Q: The target is an aminoglycoside phosphotransferase domain-containing protein from Bacillota, with this sequence: MNVNEFLNKMIGELNLGNLIEPISQVSGGLMHRMFKVFTDKGRYIVKLLNPNIMKRPTAMNNFNTADKLEEILKDNNIDAVYSLKFNDKKMQELDGQYFYVYEWFDGKSLKDDEITIEHCKKIGKLLAYIHNIDLKKDEVKAKTRNIDFKYYIDLAKEKDSVIYDMIYDKLNILNESMNKGNISVNDLPKFSAICHNDMDSKNVMWLNDDYKLIDLECLGYSNPYLELYELALCWSGYEKCNIDFSKFSAFFQAYIENTKLDMNVDWEAIYYANNGRLGWLEFNIKRSLMIDCDTEEEKQIGINEVKETIEHVVYYDKIKDEILSNINKLIYYNKEKVLKREDNHEN

The starting minibinder is: MSPLTILLIFLGFLLSSLDDDEDEDLRKIIREIIKELRELRKSDSSSGDNKEKLKEIFAKIIEVLSDFKGYRKVFKFFRRFRDEIRSIFSGFSD

Structure prediction before any mutation:
């Protein structure tokens, strides 16, 4: 059965009305195909799951868990695009094909240069509301990194690799990031909360000043302080080594004003725990040295990525004091505002 | 840049991101996929054989990704690679 025949059958089975325009595919994903389905009863998006998804025993459990968390967000009035229920279920099945149905939202995501301070305030507030829903104490398993940069330097020298100087010149910064990161994971706040786990600008749709969060399938419990920190950086231009501290502070301030979390935590530990780029660095060092790599194309990509990743690590070290100063200032200002409100009430 | 090379980079980094103890079955599957892709890249066989083998490999990749939602964190370090891989998968949806 071709896709168009399937979707017409699905429209009939779910009583979605009669088409008012031809069905069209919207951008494809790795796991799903998305279709625009407009009828006289409503405007919908239909997500067809790849047929191979259910071959792994854990796949169904992952979707069921995400469906439950999606309902928890809905019950807590989070502005998002939710899957619709039919026969009390979000995931639907027809003729062996698994799918979801959503209501269409006429929003667009922002490009990096379109993100404003006001967008950052709104998303910082949204993130706080999500994290507030089900905050739990949790023992976080420490994940450490053991990258032998000395080994890679020696091998790079032996192979006369251009990456030798790149690593050697920054060895102290790289080792400090790794070693302090390994210590810092033990000092992270021991909490978990519902996290989106992919809440960058591509997953927020805007219609004028209104927005809806999309792509909720990665919902899960994880450390809310880490998600806050990573998103404040992401929405402020950190990824392109061009952080705007006004956007960073606006995101963070809106979060502080709305969160149930205690913000008096070790932010330097959170800073050092944010070192996932070292994993990408080691992977590309190996490709640059032809370890687990058999083509010149892969090697050259590795070399370029080693250079760019080390530059990003150096940039991150350069802005450390300004990041931490901004966070501490915002926490102090929030304390002062609370104290002034309490004084006014007592008067 | 070759589409097969992009997939190999993605899968290689995904493999490096998985837990040795908890994800051993998944790691074995990814290693086999990488091996098959490397063999396919070396092959100069007819496009018909390569196309069918590539479809089988993509089915295995989808199976892996349905089991491991953390693959999105892998994509955050190289946004361009994510778009390239999505384009490749769109070419096989026919």
């Amino acid at each position: 059965m071709n896709v168009n025949e399937f979707l017409n059958k699905m429209i009939g089975e779910l009583n979605l009305g009669n088409l008012i325009e031809p069905i069209s595919q919207v951008s494809g994903g790795l796991m799903h195909r998305m279709f625009k389905v407009f009828t006289d009863k409503g405007r919908y998006i239909v997500k067809l799951l790849n047929p191979n998804i259910m071959k792994r025993p854990t796949a169904m459990n992952n979707f069921n868990t995400a469906d439950k968390l999606e309902e928890i967000l809905k019950d807590n009035n989070i502005d998002a695009v939710y899957s619709l229920k039919f026969n009390d279920k979000k995931m639907q099945e027809l003729d062996g094909q698994y799918f979801y149905v959503y209501e269409w939202f006429d929003g667009k995501s922002l490009k990096d240069d379109e993100i404003t301070i006001e967008h950052c305030k709104k998303i910082g507030k949204l993130l706080a509301y999500i994290h507030n829903i089900d905050l739990k104490k949790d023992e976080v398993k420490a994940k450490t990194r053991n990258i032998d940069f000395k080994y890679y330097i020696d091998l790079a020298k032996e192979k006369d690799s251009v990456i030798y100087d790149m690593i050697y010149d920054k060895l102290n910064i790289l080792n400090e990031s790794m070693n302090k990161g390994n210590i810092s994971v033990n000092d992270l706040p021991k909490f978990s909360a519902i996290c989106h786990n992919d809440m960058d600008s591509k997953n927020v749709m805007w219609l004028n000043d209104d927005y809806k969060l999309i792509d909720l399938e990665c919902l899960g419990y994880s450390n809310p302080y880490l998600e806050l920190y990573e998103l404040a950086l992401c929405w402020s231009g950190y990824e392109k080594c061009n952080i705007d501290f006004s956007k960073f502070s606006a995101f963070f301030q809106a979060y502080i004003e709305n969160t149930k979390l205690d913000m008096n935590v070790d932010w330097e530990a959170i800073y050092y725990a944010n070192n996932g780029r070292l994993g990408w660095l080691e992977f590309n060092i190996k490709r640059s040295l032809m370890i687990d790599c058999d083509t010149e194309e892969e090697k050259q990509i590795g070399i370029n990525e080693v250079k760019e990743t080390i530059e990003h690590v150096v940039y991150y070290d350069k802005i450390k004091d300004e990041i931490l100063s901004n966070i501490n200032k915002l926490i102090y200002y929030n304390k002062e505002k609370v104290l002034k409100r309490e004084d006014n009430h007592e008067n | 840049m070759s589409p097969l090379t992009i997939l190999l980079i993605f899968l290689g980094f995904l493999l490096s991101s998985l837990d040795d103890d908890e994800d051993e079955d998944l790691r074995k599957i990814i290693r086999e996929i990488i091996k098959e892709l490397r063999e396919l890249r070396k092959s100069d066989s007819s496009s018909g054989d390569n196309k069918e083998k590539l479809k089988e490999i993509f089915a295995k990749i989808i199976e892996v990704l349905s089991d491991f939602k953390g693959y999105r964190k892998v994509f955050k370090f190289f946004r361009r690679f994510r778009d390239e891989i999505r384009s490749i998968f769109s070419g096989f949806s026919d």

Where do they meet?

A: Binder helices 1 and 4 cover the target's Trp280, Phe283 and Ile301, while helix 3 lies against its Met31, Ile53 and Arg56. Binder Arg41 and Arg72 pair with acidic target residues. All structures and binding changes here are a computational model's predictions, not observations.

Q: How does the candidate R38K/K42R/S66A fare?

A: It is predicted to be neutral, so the start remains the incumbent. In helix 2, Lys38 gives up arginine's hydrogen bond to the target's Asp292 backbone but escapes the like charge of target Arg287, and Arg42 finds no lasting partner. In helix 3, Ala66 still rests on target Ile53 but loses serine's backbone hydrogen bond to it.

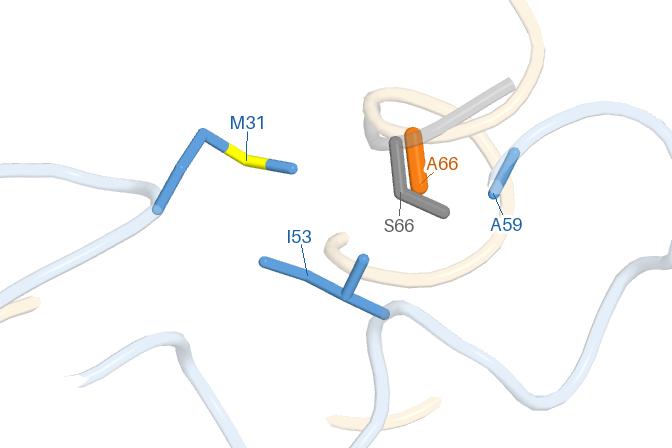
S66A near target Met31, Ile53 and Ala59, with the old side chain gray, the new one orange and the target blue. Each close-up shows one of several predicted models, with close polar atoms joined by dashes; the description keeps to bonds found in a majority of the models.

Q: What about R38L alone?

A: Predicted affinity decreases, and it is dropped. Leucine loses the bond to target Asp292 and only grazes Asp294. The lysine candidate loses that bond too, so this acidic loop may simply prefer a positive neighbor to a greasy one.

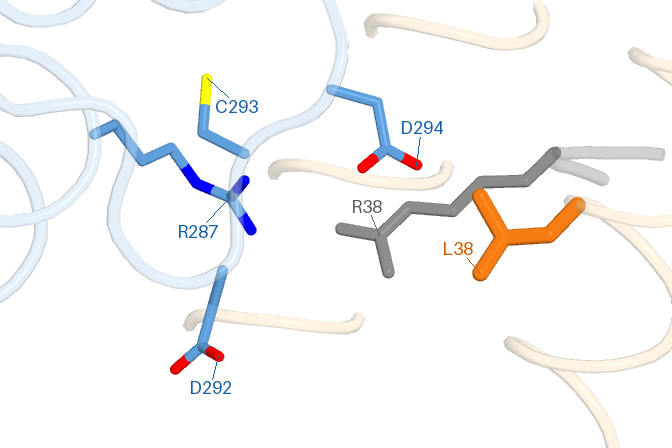
R38L near target Arg287, Asp292 and Asp294.

Q: And F77Y/S90R/S93N, all in helix 4?

A: This ranks better and becomes the incumbent. Tyr77 keeps phenylalanine's contacts with target Gly276, Arg277 and Trp280, while Arg90 has no steady partner. Where Ser93 only brushes target Arg33, the longer Asn93 lies against it and hydrogen-bonds to target Asn50 and the Leu30 backbone. Those bonds may help, but no substitution is isolated.

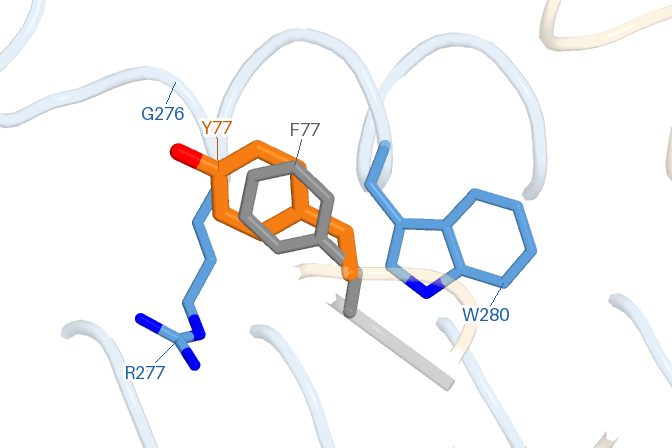
F77Y beside target Gly276, Arg277 and Trp280.

Q: What does L26D do in helix 2?

A: It is predicted to be neutral and is not kept. Leucine has no regular target contact, whereas aspartate forms a salt bridge with target Arg56. Binder Asp67 already pairs with that arginine, so another acid may add little.

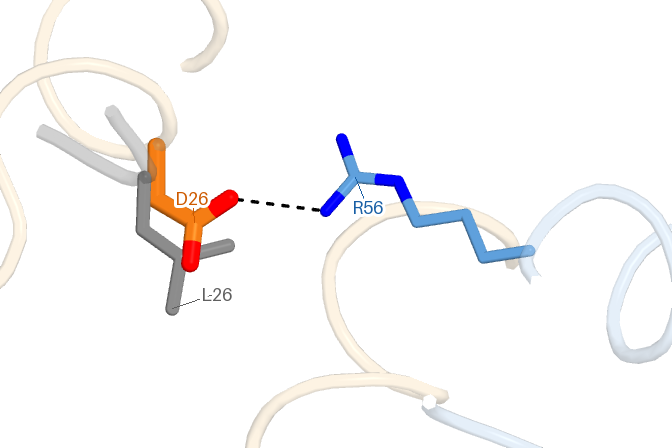
L26D with target Arg56.

Q: How does F13N/D19Y/R41K compare?

A: It ranks far worse, and the incumbent stands. In helix 1, Phe13 contacts target Trp280 and Phe283, but the small, polar Asn13 keeps only Trp280. The loop's Tyr19 forfeits aspartate's salt bridge with target Lys143. In helix 2, Lys41 trades arginine's bridges to target Asp294 and Glu298 for one to Glu297 and a hydrogen bond to Thr295. Lost aromatic packing and lost charge pairs could both contribute.

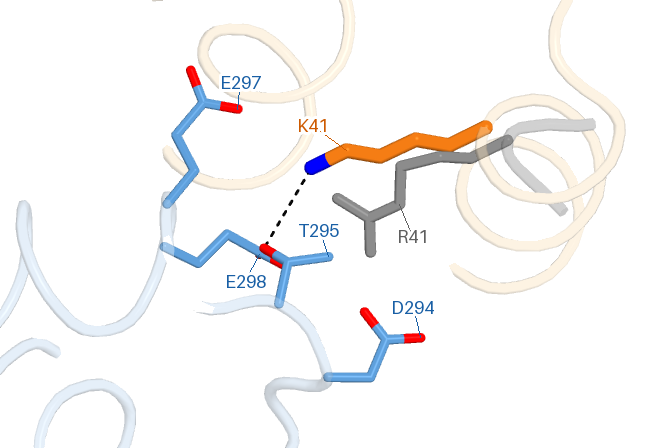
R41K among target Asp294, Thr295, Glu297 and Glu298.

Q: And I9A/F89Y/D94E?

A: Predicted affinity decreases sharply, so it is discarded. Ile9 in helix 1 nestles against target Phe283 and Ile301, a space alanine can hardly fill. Tyr89 in helix 4 retains the contact with target Leu30 and adds a hydrogen bond to Asn50, while the terminal Glu94 loses a faint touch on target Arg33. The hollow at position 9 is a plausible cause, though not tested separately.

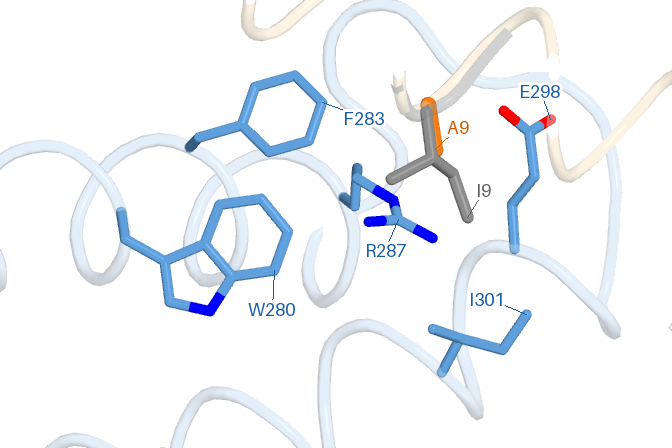
I9A facing target Trp280, Phe283 and Ile301.

Q: What happens with F78M in helix 4?

A: It is predicted to be beneficial and is carried forward. Both side chains lie against target Trp280, but now binder Phe81 reaches that ring too. Flexible methionine may let its neighbors settle more closely around the tryptophan.

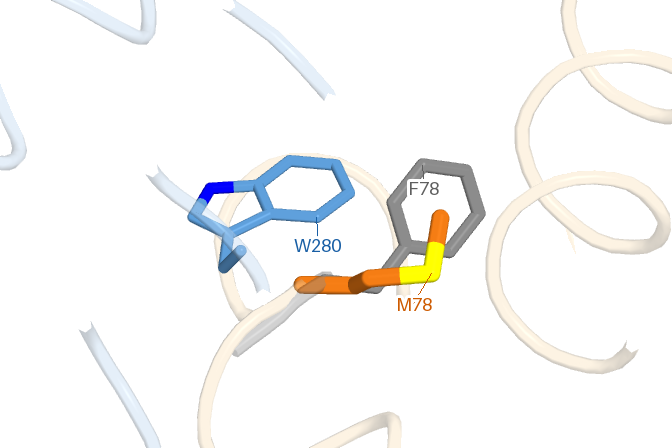
F78M against target Trp280.

Q: What of I6T/I88T/D94Q?

A: The ranking is about the same, so the incumbent stays. Positions 6 and 88, in helices 1 and 4, have no consistent target contact as either isoleucine or threonine. Gln94, like aspartate, only skims target Arg33.

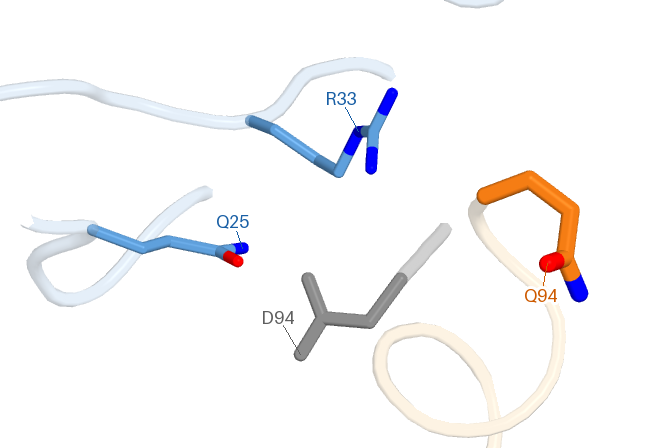
D94Q near target Gln25 and Arg33.

Q: Does D25E in helix 2 change anything?

A: Predicted affinity is essentially unchanged, and it is left out. The longer glutamate turns a glancing contact with target Arg56 into a salt bridge. As with L26D, more acid near this arginine brings no evident gain.

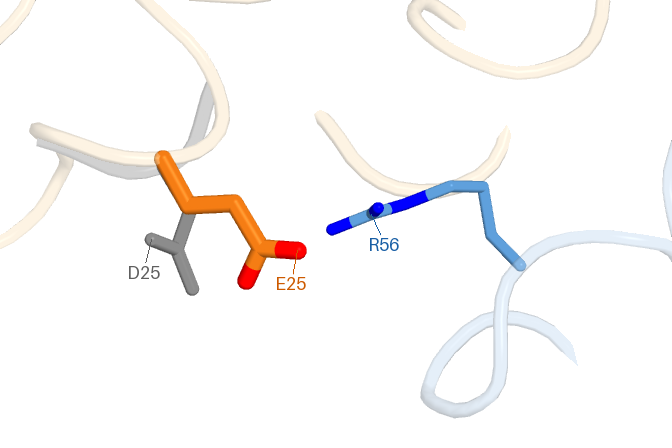
D25E with target Arg56.

Q: And M78Y?

A: It is computed to be unfavorable, so methionine stays. Tyrosine still meets target Trp280, but binder Tyr77 loses a backbone hydrogen bond to that residue, and binder Phe13 loses contact with target Gly279. Since phenylalanine also trails methionine, a rigid ring here probably fits the cluster less well.

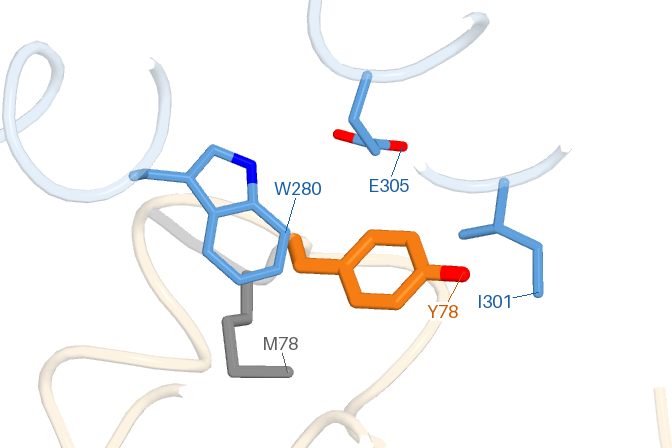
M78Y near target Trp280, Ile301 and Glu305.

Q: How does S17E do in helix 1?

A: It is predicted to be neutral and is not adopted. Serine just brushes target Lys143, while glutamate forms a salt bridge with target Arg145. The cost of taking both charges out of water may offset their attraction.

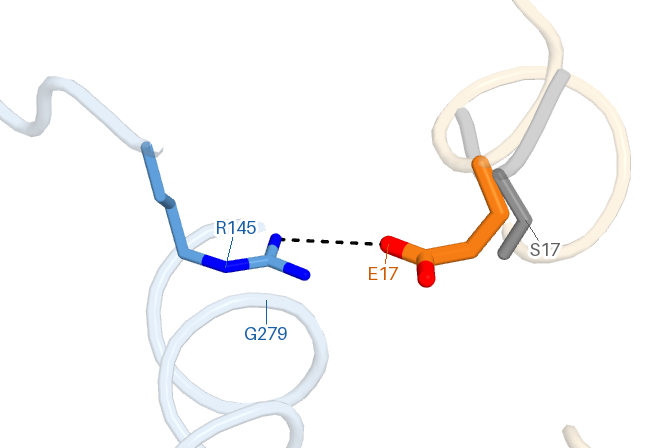
S17E near target Arg145 and Gly279.

Q: What about D94E by itself?

A: It ranks level with the incumbent, which is retained. Glutamate hydrogen-bonds to target Gln25, which aspartate scarcely reaches, but a mobile chain end may gain little from that. This suggests that the earlier I9A/F89Y/D94E loss comes from the other two substitutions.

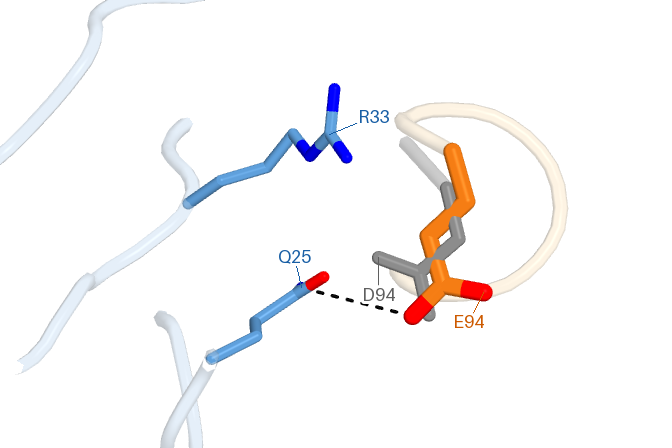
D94E near target Gln25 and Arg33.

Q: And S17E/E63Q/R80N?

A: The combination is predicted to be neutral and is set aside. Glu17 now pairs with both target Lys143 and Arg145. In helix 3, Gln63 keeps target Arg56 but exchanges the contact with Lys55 for a hydrogen bond to the Asn52 backbone. In helix 4, Asn80 replaces arginine's salt bridge to target Glu305 with hydrogen bonds to Glu305 and Glu308. These trades may roughly cancel.

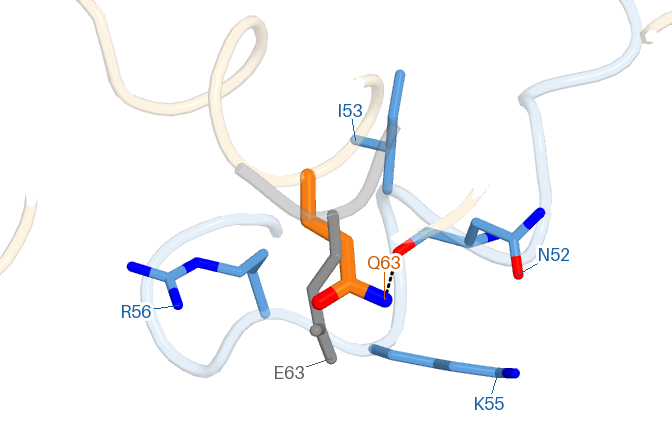
E63Q among target Asn52, Ile53, Lys55 and Arg56.

Q: Which design is best overall?

A: The one carrying F77Y/F78M/S90R/S93N, which ranks far better than the start and has a confidently predicted interface. Its sequence is: MSPLTILLIFLGFLLSSLDDDEDEDLRKIIREIIKELRELRKSDSSSGDNKEKLKEIFAKIIEVLSDFKGYRKVFKYMRRFRDEIRSIFRGFND

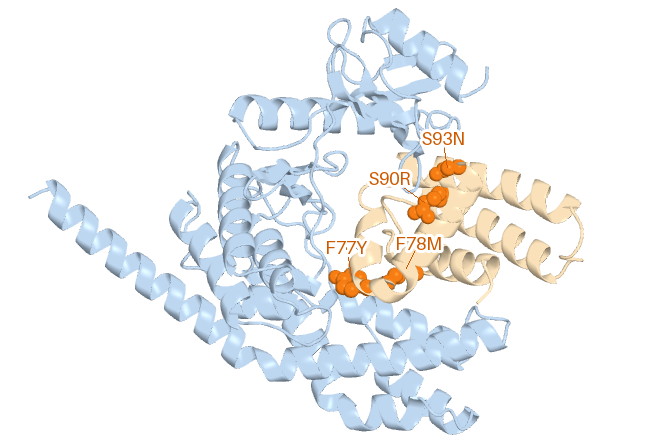
The whole final complex, with the target pale blue, the binder pale orange and side chains that differ from the start as orange spheres.

Q: What does this target want from a binder?

A: The predictions favor close hydrophobic packing around the target's Trp280, Phe283 and Ile301: binder Ile9 and Phe13, aromatics at 77 and 81, and flexible methionine at 78. Binder Ile62, Leu65 and Phe89 cover the target's Leu30 and Met31, with Asn93 hydrogen-bonding alongside. Binder Arg41 and Arg72 meet acidic patches, and Asp67 pairs with target Arg56. Of these, only position 78 is tested alone.

The predictions disfavor a ring at binder position 78, leucine at 38 and, less certainly, smaller side chains at 9 and 13. Extra salt bridges from positions 17, 25 or 26 bring no computed gain.